The site on this bacterial putative lichenan-specific phosphotransferase enzyme IIA component posed a problem of mixed chemistry: its mostly helical surface set leucines, valines and a methionine among acidic, basic and other polar side chains. A binder has to cover such greasy patches without stranding the neighbouring charges away from water.

Target sequence: MIKMTEEMEMICFQLIANSGAAKSAYLEALELAKTGQKQAAQAKLDEAEECFVLAHQVHSELIQKEASGQQTPVSLLLMHAEDQMASVEVVQLLVRELMAVHQAK

Starting minibinder, 68 residues: DDERRRRRRRLLLFFQAFVREASDLLQFAIDFLREDGGDDEDAIENVARIVEDFINDRARAIEFALDN

Predicted structure:
Amino acid sequence: MIKMTEEMEMICFQLIANSGAAKSAYLEALELAKTGQKQAAQAKLDEAEECFVLAHQVHSELIQKEASGQQTPVSLLLMHAEDQMASVEVVQLLVRELMAVHQAK
Amino acid sequence: DDERRRRRRRLLLFFQAFVREASDLLQFAIDFLREDGGDDEDAIENVARIVEDFINDRARAIEFALDN
Repeated sequence: MIKMTEEMEMICFQLIANSGAAKSAYLEALELAKTGQKQAAQAKLDEAEECFVLAHQVHSELIQKEASGQQTPVSLLLMHAEDQMASVEVVQLLVRELMAVHQAK
Repeated sequence: DDERRRRRRRLLLFFQAFVREASDLLQFAIDFLREDGGDDEDAIENVARIVEDFINDRARAIEFALDN
């Protein structure tokens, strides 16, 4: 099967968009912290966490549709969306560790 | 059989892309720690463990998908 429903495509795009926004904000928070902009860094980190929560919520919608027996075709878009979710989870954990080390110094 | 082989190739390519991204993130984290003022060996080891754990978790997920 090479086609997805429009609804599934929208979910995949939302997952990709929220994951990308979270990753970008996490990395920007580190740059702000490195240049001594502590308040801006914390604000950007809070923004990243909000985007991360949204990405997880969208991912839960995808899981619920698969659990309900709705067909989810294997496609490059779906594989990319899953890969982006995994990637943002790595970024979130790394940035939290790096921020903790930076702030302790 | 041909479809299974094409699906296997796509899954392995996605895993390879994930490993490259994780390796780039690890290098970024190590560089950040070294610029942040030192050779904090414990911090470097912690970030390496985070990346290794995610690569292993992703490998398990890919192996499961290849078996099904």

Every structure and outcome here was computed, so gains and losses reflect predictions rather than measured affinities.

At the start, binder helix 1 ran from target L76 and M79 to target K34 and H102, while helix 2 covered target V90, L93 and L94. Each mutant was compared with the incumbent, the best design up to that point. Residues are the binder's unless marked as the target's.

## Mutant 1: D36→Y

With D36→Y on helix 1, predicted affinity decreased. The aspartate had hydrogen-bonded to target H102. Tyrosine lay against target K34 and H102 without that bond, and neighbouring E35 lost its salt bridge to target K34, although F14 gained contact with target H80. The added packing probably could not repay the lost polar interactions.

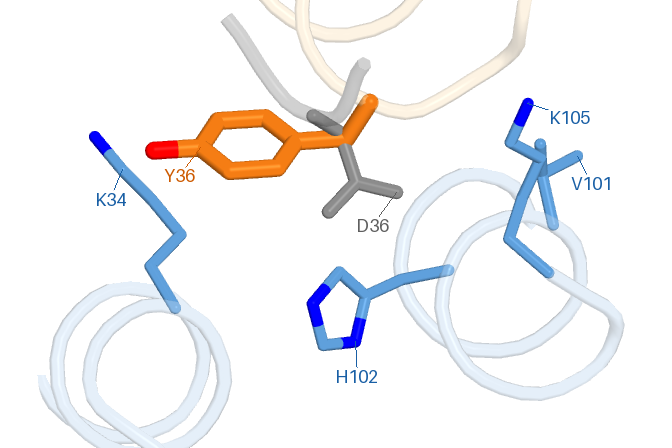
D36→Y, with the old side chain in gray, the new one in orange, and target K34, V101, H102 and K105 in blue. In every panel, a dashed line is a polar contact in that particular model; only those that persist from model to model count as bonds in the text.

## Mutant 2: A22→M

A22→M, in the middle of helix 1, produced a large predicted gain. Alanine had made no lasting contact with the target, whereas methionine reached target S87 and V90. Its long, flexible, nonpolar side chain likely filled space that a methyl group had left empty. This mutant became the incumbent.

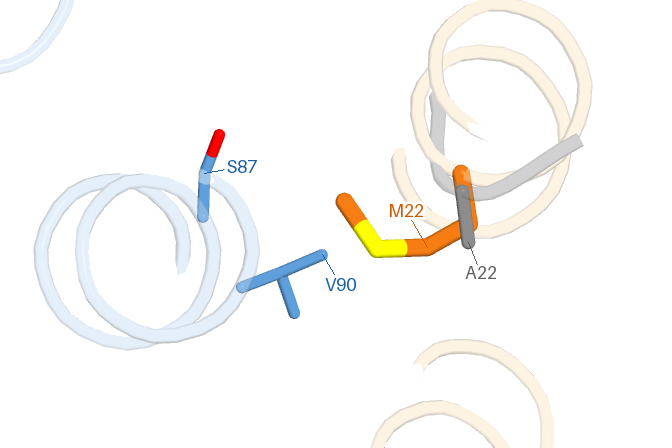
A22→M beside target S87 and V90.

## Mutant 3: M22→L and D36→E

Pairing M22→L with D36→E left predicted affinity about the same. Leucine touched target S87 and V90 as methionine had, suggesting that either could supply the nonpolar bulk. Glutamate kept the hydrogen bond to target H102 and added a salt bridge and a backbone hydrogen bond with target K105, to no net benefit. The incumbent stayed.

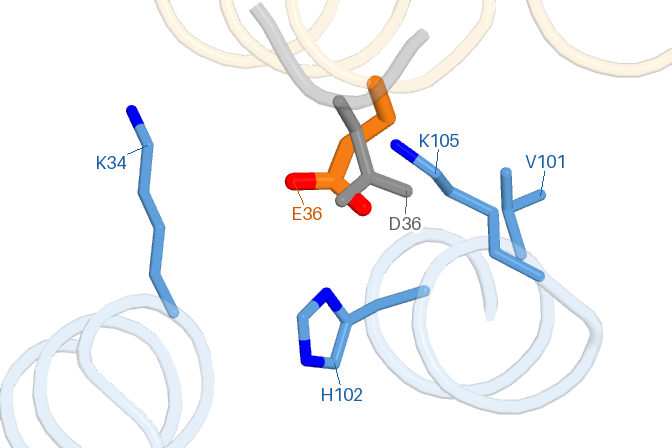
D36→E near target K34, V101, H102 and K105.

## Mutant 4: A29→I and F32→R

A29→I and F32→R, both on helix 1, brought a large predicted loss. A29 had sat against target L98, and F32 among target L30, K34, L98 and H102. The mutant could not be placed reliably, so its contacts were unknown. Isoleucine may have crowded a tight spot, or arginine may have put charge against the leucines; the pair did not distinguish these explanations.

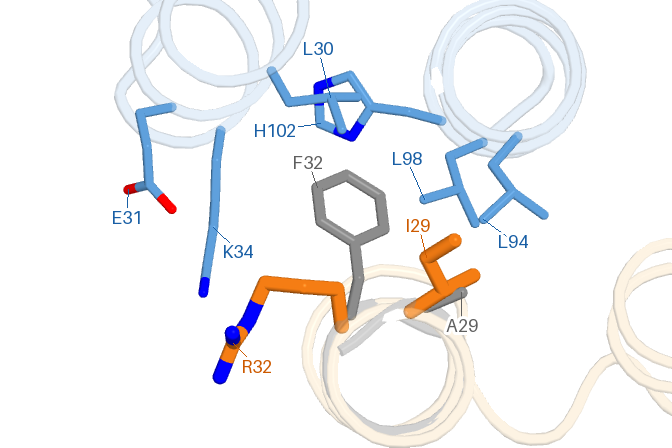
A29→I and F32→R laid onto the incumbent's pose, near target L30, K34, L98 and H102.

## Mutant 5: E3→A

E3→A, near the start of helix 1, made no appreciable difference to predicted affinity. Glutamate had only grazed target M1, and alanine had no persistent partner, so there seemed little to lose here. The replacement was not kept.

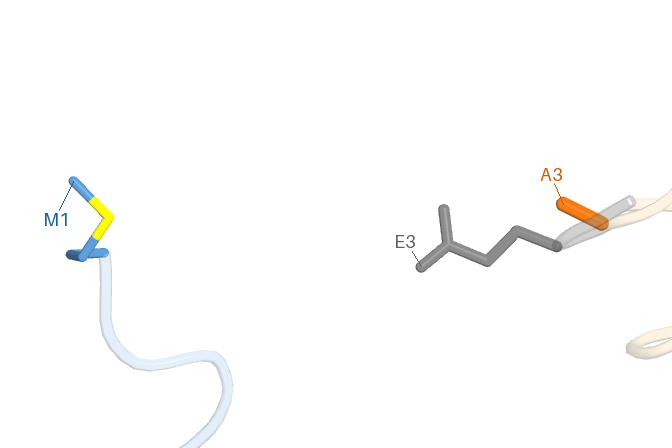
E3→A with target M1.

## Mutant 6: E3→A and D42→E

When E3→A was combined with D42→E on helix 2, predicted affinity held level. Position 3 again gave up its faint contact with target M1, and neither acid at position 42 engaged the target steadily. Neither replacement was carried forward.

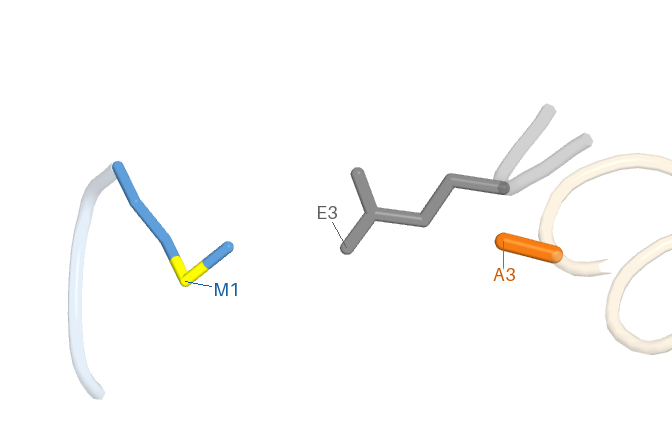
The E3→A replacement and target M1.

## Mutant 7: N46→L

N46→L on helix 2 gave neither a predicted gain nor a loss. Leucine still leaned on target E97 but could not make asparagine's hydrogen bond to it, and V47 lost contact with the same residue. That bond apparently contributed little, as is common where water competes for polar groups. N46 remained.

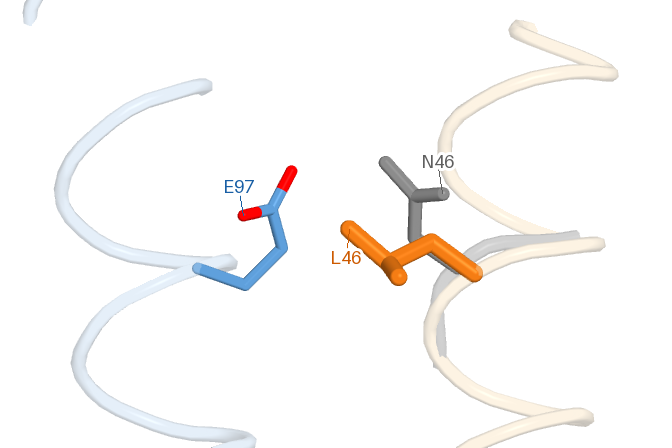
N46→L next to target E97.

## Mutant 8: F54→E

After F54→E on helix 2, predicted affinity was essentially unchanged. The ring had covered target E89, V90 and L93, of which glutamate retained only V90, and R10 lost contact with target L76. The contacts did not explain why less packing and an extra acid near target E89 cost so little. The incumbent stood.

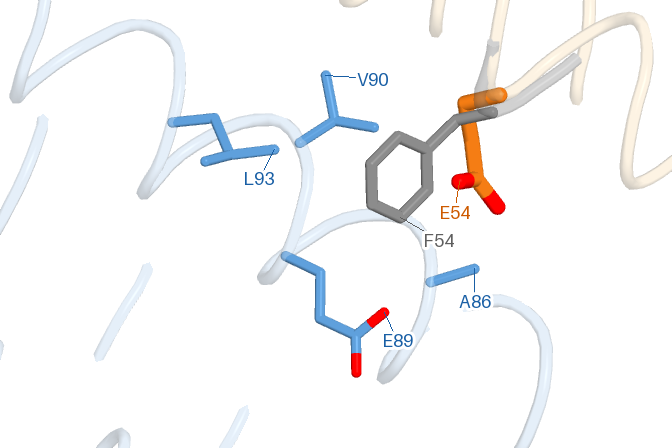
F54→E among target A86, E89, V90 and L93.

## Mutant 9: F14→L and D36→E

With F14→L and D36→E together on helix 1, predicted affinity increased. F14 had touched target L76, M79 and H80, while the smaller leucine kept only target L76. E36 preserved the hydrogen bond and packing with target H102 but lost contact with target K105. On helix 2, R58 newly met target A86.

A smaller residue at 14 may have let the helices settle differently. D36→E had brought no gain alongside M22→L, but neither of the present replacements was tested alone, so the credit belonged to the pair. Both joined M22 in the new incumbent.

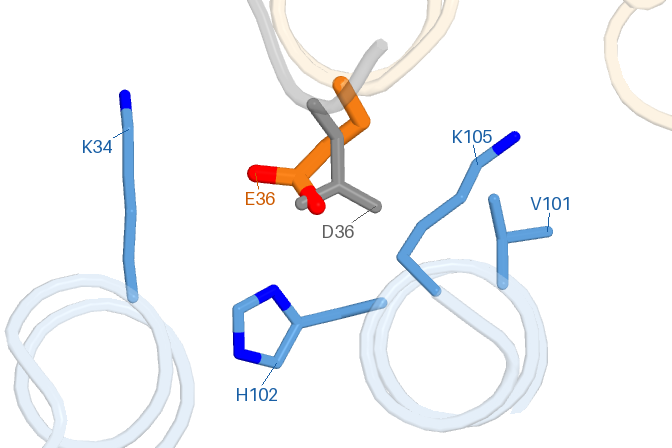
D36→E shown with target K34, V101, H102 and K105.

## Mutant 10: M22→R and L25→R

M22→R with L25→R caused predicted affinity to decrease sharply. M22 had rested on target S87 and V90, and L25, a helical turn away, on target V91. No dependable binding arrangement emerged for the mutant. The likely difficulty was burying positive charge against valines, which cannot replace the water a charged group gives up, though neither arginine could be blamed individually.

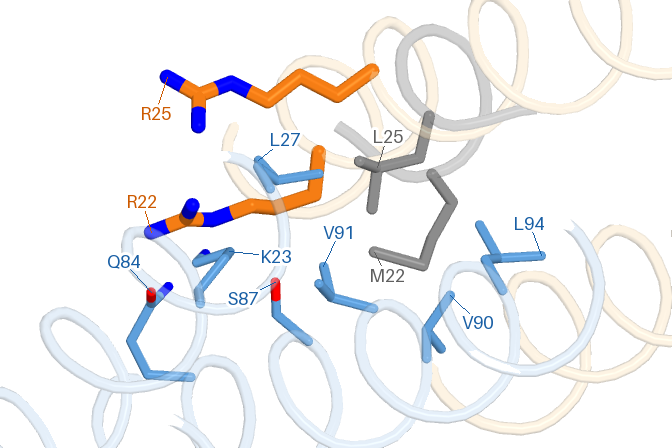
M22→R and L25→R superimposed on the incumbent's pose, with target residues including S87, V90, V91 and L94.

## Mutant 11: F54→K

F54→K was neutral for predicted affinity. Lysine kept the ring's contacts with target A86 and V90, lost target L93, and formed a salt bridge with target E89. That trade looked chemically reasonable, but glutamate had also been tolerated here, so the position seemed to have no strong charge preference. F54 was retained.

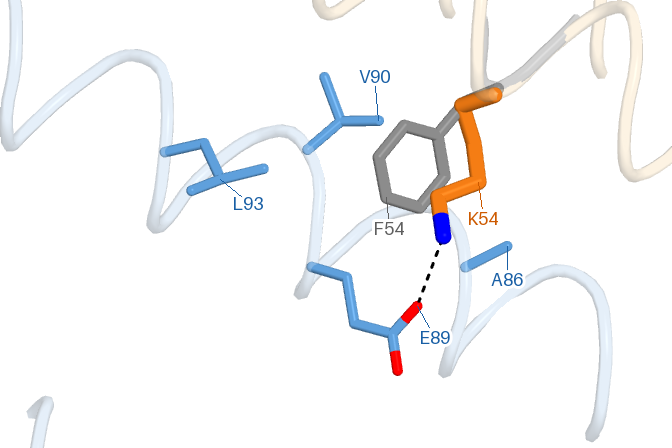
F54→K facing target A86, E89, V90 and L93.

## Mutant 12: L33→I and D57→R

L33→I on helix 1 plus D57→R on helix 2 left predicted affinity where it was. Isoleucine held on to target L98 but lost target V101, which E36 now touched. D57 had lacked a regular partner, and arginine merely brushed target E89, so reversing the charge produced no salt bridge. Neither was adopted.

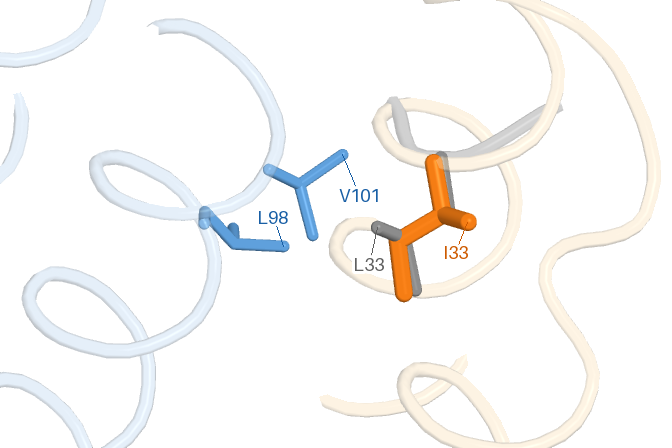
L33→I beside target L98 and V101.

## Mutant 13: F54→K and R58→Q

Combining F54→K and R58→Q on helix 2 yielded no clear predicted change. K54 again paired with target E89. In the incumbent, R58 lay along target E82, D83 and A86, with a salt bridge to target D83. Glutamine made a hydrogen bond there instead and kept target A86, while F28 picked up target L27. These exchanges may have balanced out, and the incumbent stayed.

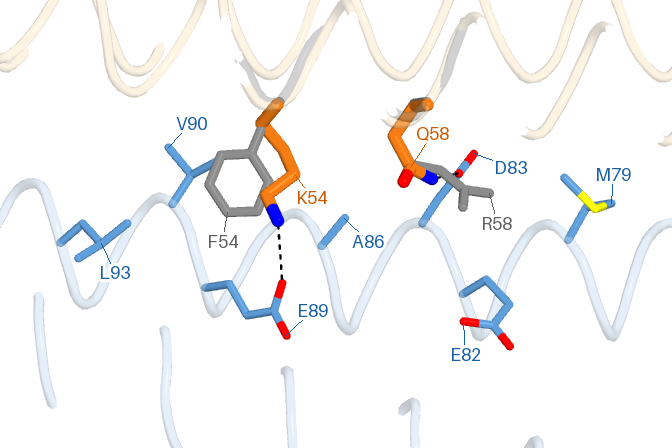
F54→K and R58→Q with target residues including E82, D83, A86, E89 and V90.

## Mutant 14: F18→V and L33→I

F18→V with L33→I, both on helix 1, resulted in a predicted loss. F18 had spanned target D83, A86 and S87, but valine scarcely reached target D83. I33 again touched only target L98.

Elsewhere, E21 lost its hydrogen bond to target S87, and F54 left target E89 and L93. New contacts from L14, L25 and F54 to target M79, L94 and S87, respectively, did not compensate. Since L33→I had been tolerated in mutant 12, losing the ring was the likelier cause.

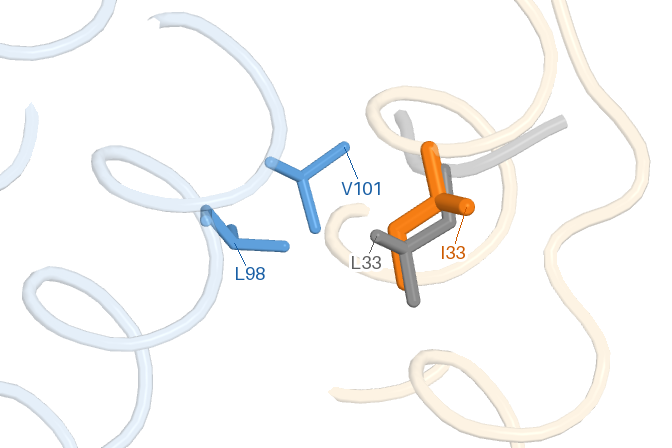
L33→I shown with target L98 and V101.

## Mutant 15: R58→Q

On its own, R58→Q kept predicted affinity roughly constant. The salt bridge to target D83 disappeared, and glutamine only skimmed target M79, D83 and A86. Convincing as the arginine's interactions looked, they appeared dispensable. With nothing gained, R58 stayed.

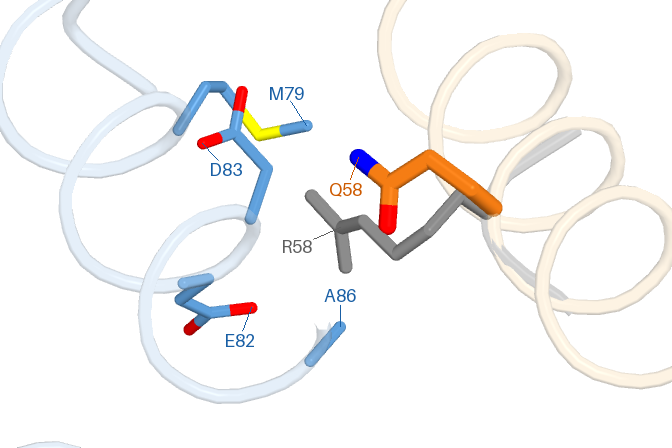
R58→Q near target M79, E82, D83 and A86.

## Mutant 16: L33→I

L33→I alone had no evident effect on predicted affinity and was not kept. Isoleucine, which branches closer to the backbone, maintained contact with target L98 while giving up target V101. This tolerance strengthened the case that F18→V had driven the loss in mutant 14.

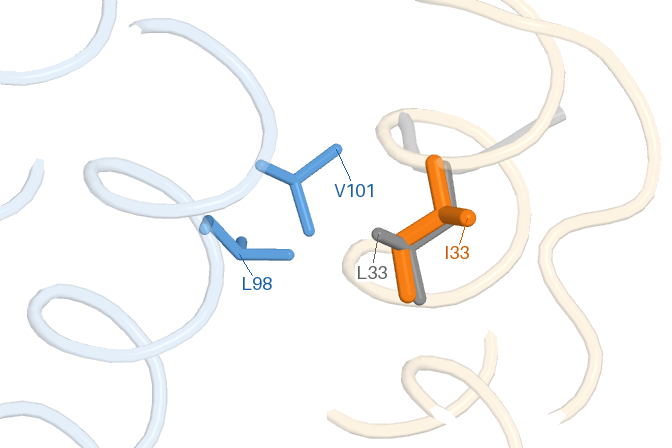
The L33→I replacement with target L98 and V101.

## Mutant 17: R10→M

With R10→M on helix 1, predicted affinity stayed flat. Both side chains rested against target L76, in a loop. Arginine's hydrocarbon stem presumably offered much the same surface as methionine, with its charge adding little. The incumbent was retained.

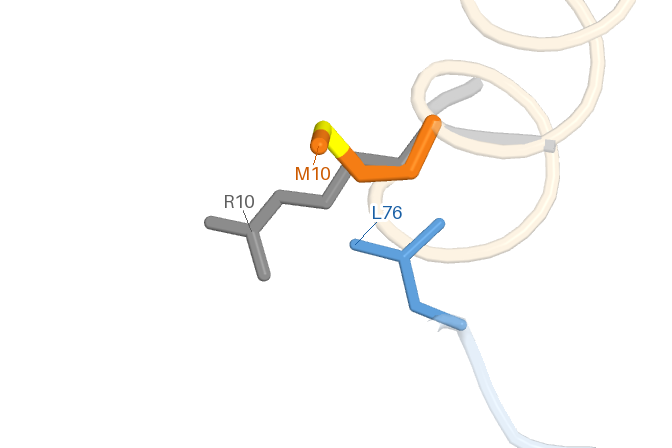
R10→M next to target L76.

## Mutant 18: F18→N

F18→N decreased predicted affinity. Asparagine touched and hydrogen-bonded to target D83 but gave up target A86 and S87. The surrounding contacts shifted as in mutant 14, including loss of the bond between E21 and target S87. A small nonpolar residue and a small polar one had thus caused the same rearrangement, suggesting that the ring's size and shape supported this region.

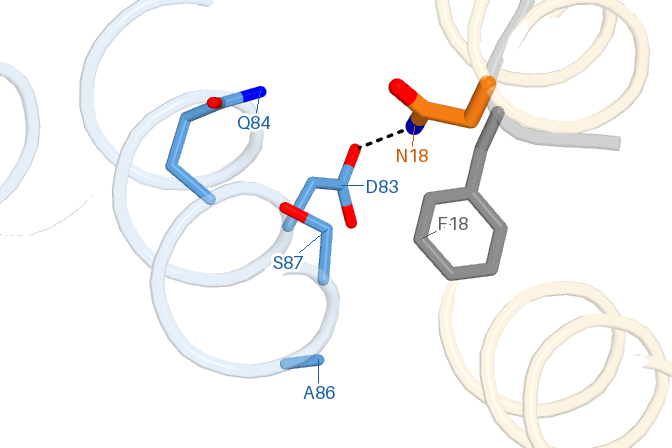
F18→N among target D83, Q84, A86 and S87.

## The final design and what the target favored

The best design was mutant 9, carrying F14→L, A22→M and D36→E. It showed a large predicted gain over the start and a confidently modelled interface.

Final sequence: DDERRRRRRRLLLLFQAFVREMSDLLQFAIDFLREEGGDDEDAIENVARIVEDFINDRARAIEFALDN

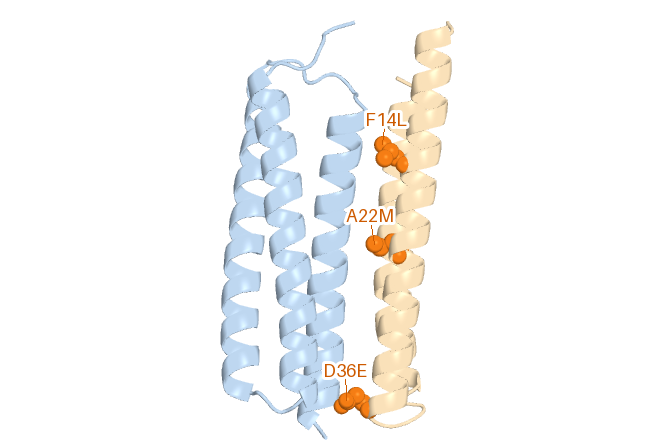
The whole final complex, with the target in pale blue, the binder in pale orange and side chains that differ from the start as orange spheres.

The predictions favored a nonpolar face along binder helix 1. The clearest preferences were for methionine, or probably leucine, at 22 against target S87 and V90, and a large ring at 18 over target D83, A86 and S87. L25, A29 and F32 extended that face across target V91, L98 and L30, although they were replaced only in double mutants. At the ends, the predictions favored an acid at 36 that could hydrogen-bond to target H102, and leucine at 14 in combination with E36.

On helix 2, V47, I50 and V51 covered target L94 but were never varied. Positions 3, 10, 33, 46, 54 and 58 tolerated the replacements tried, and extra salt bridges brought no predicted gain. The predictions argued against shrinking F18, putting tyrosine at 36, or introducing arginine into the nonpolar face, whether at 22 and 25 together or at 32 alongside a bulkier residue 29.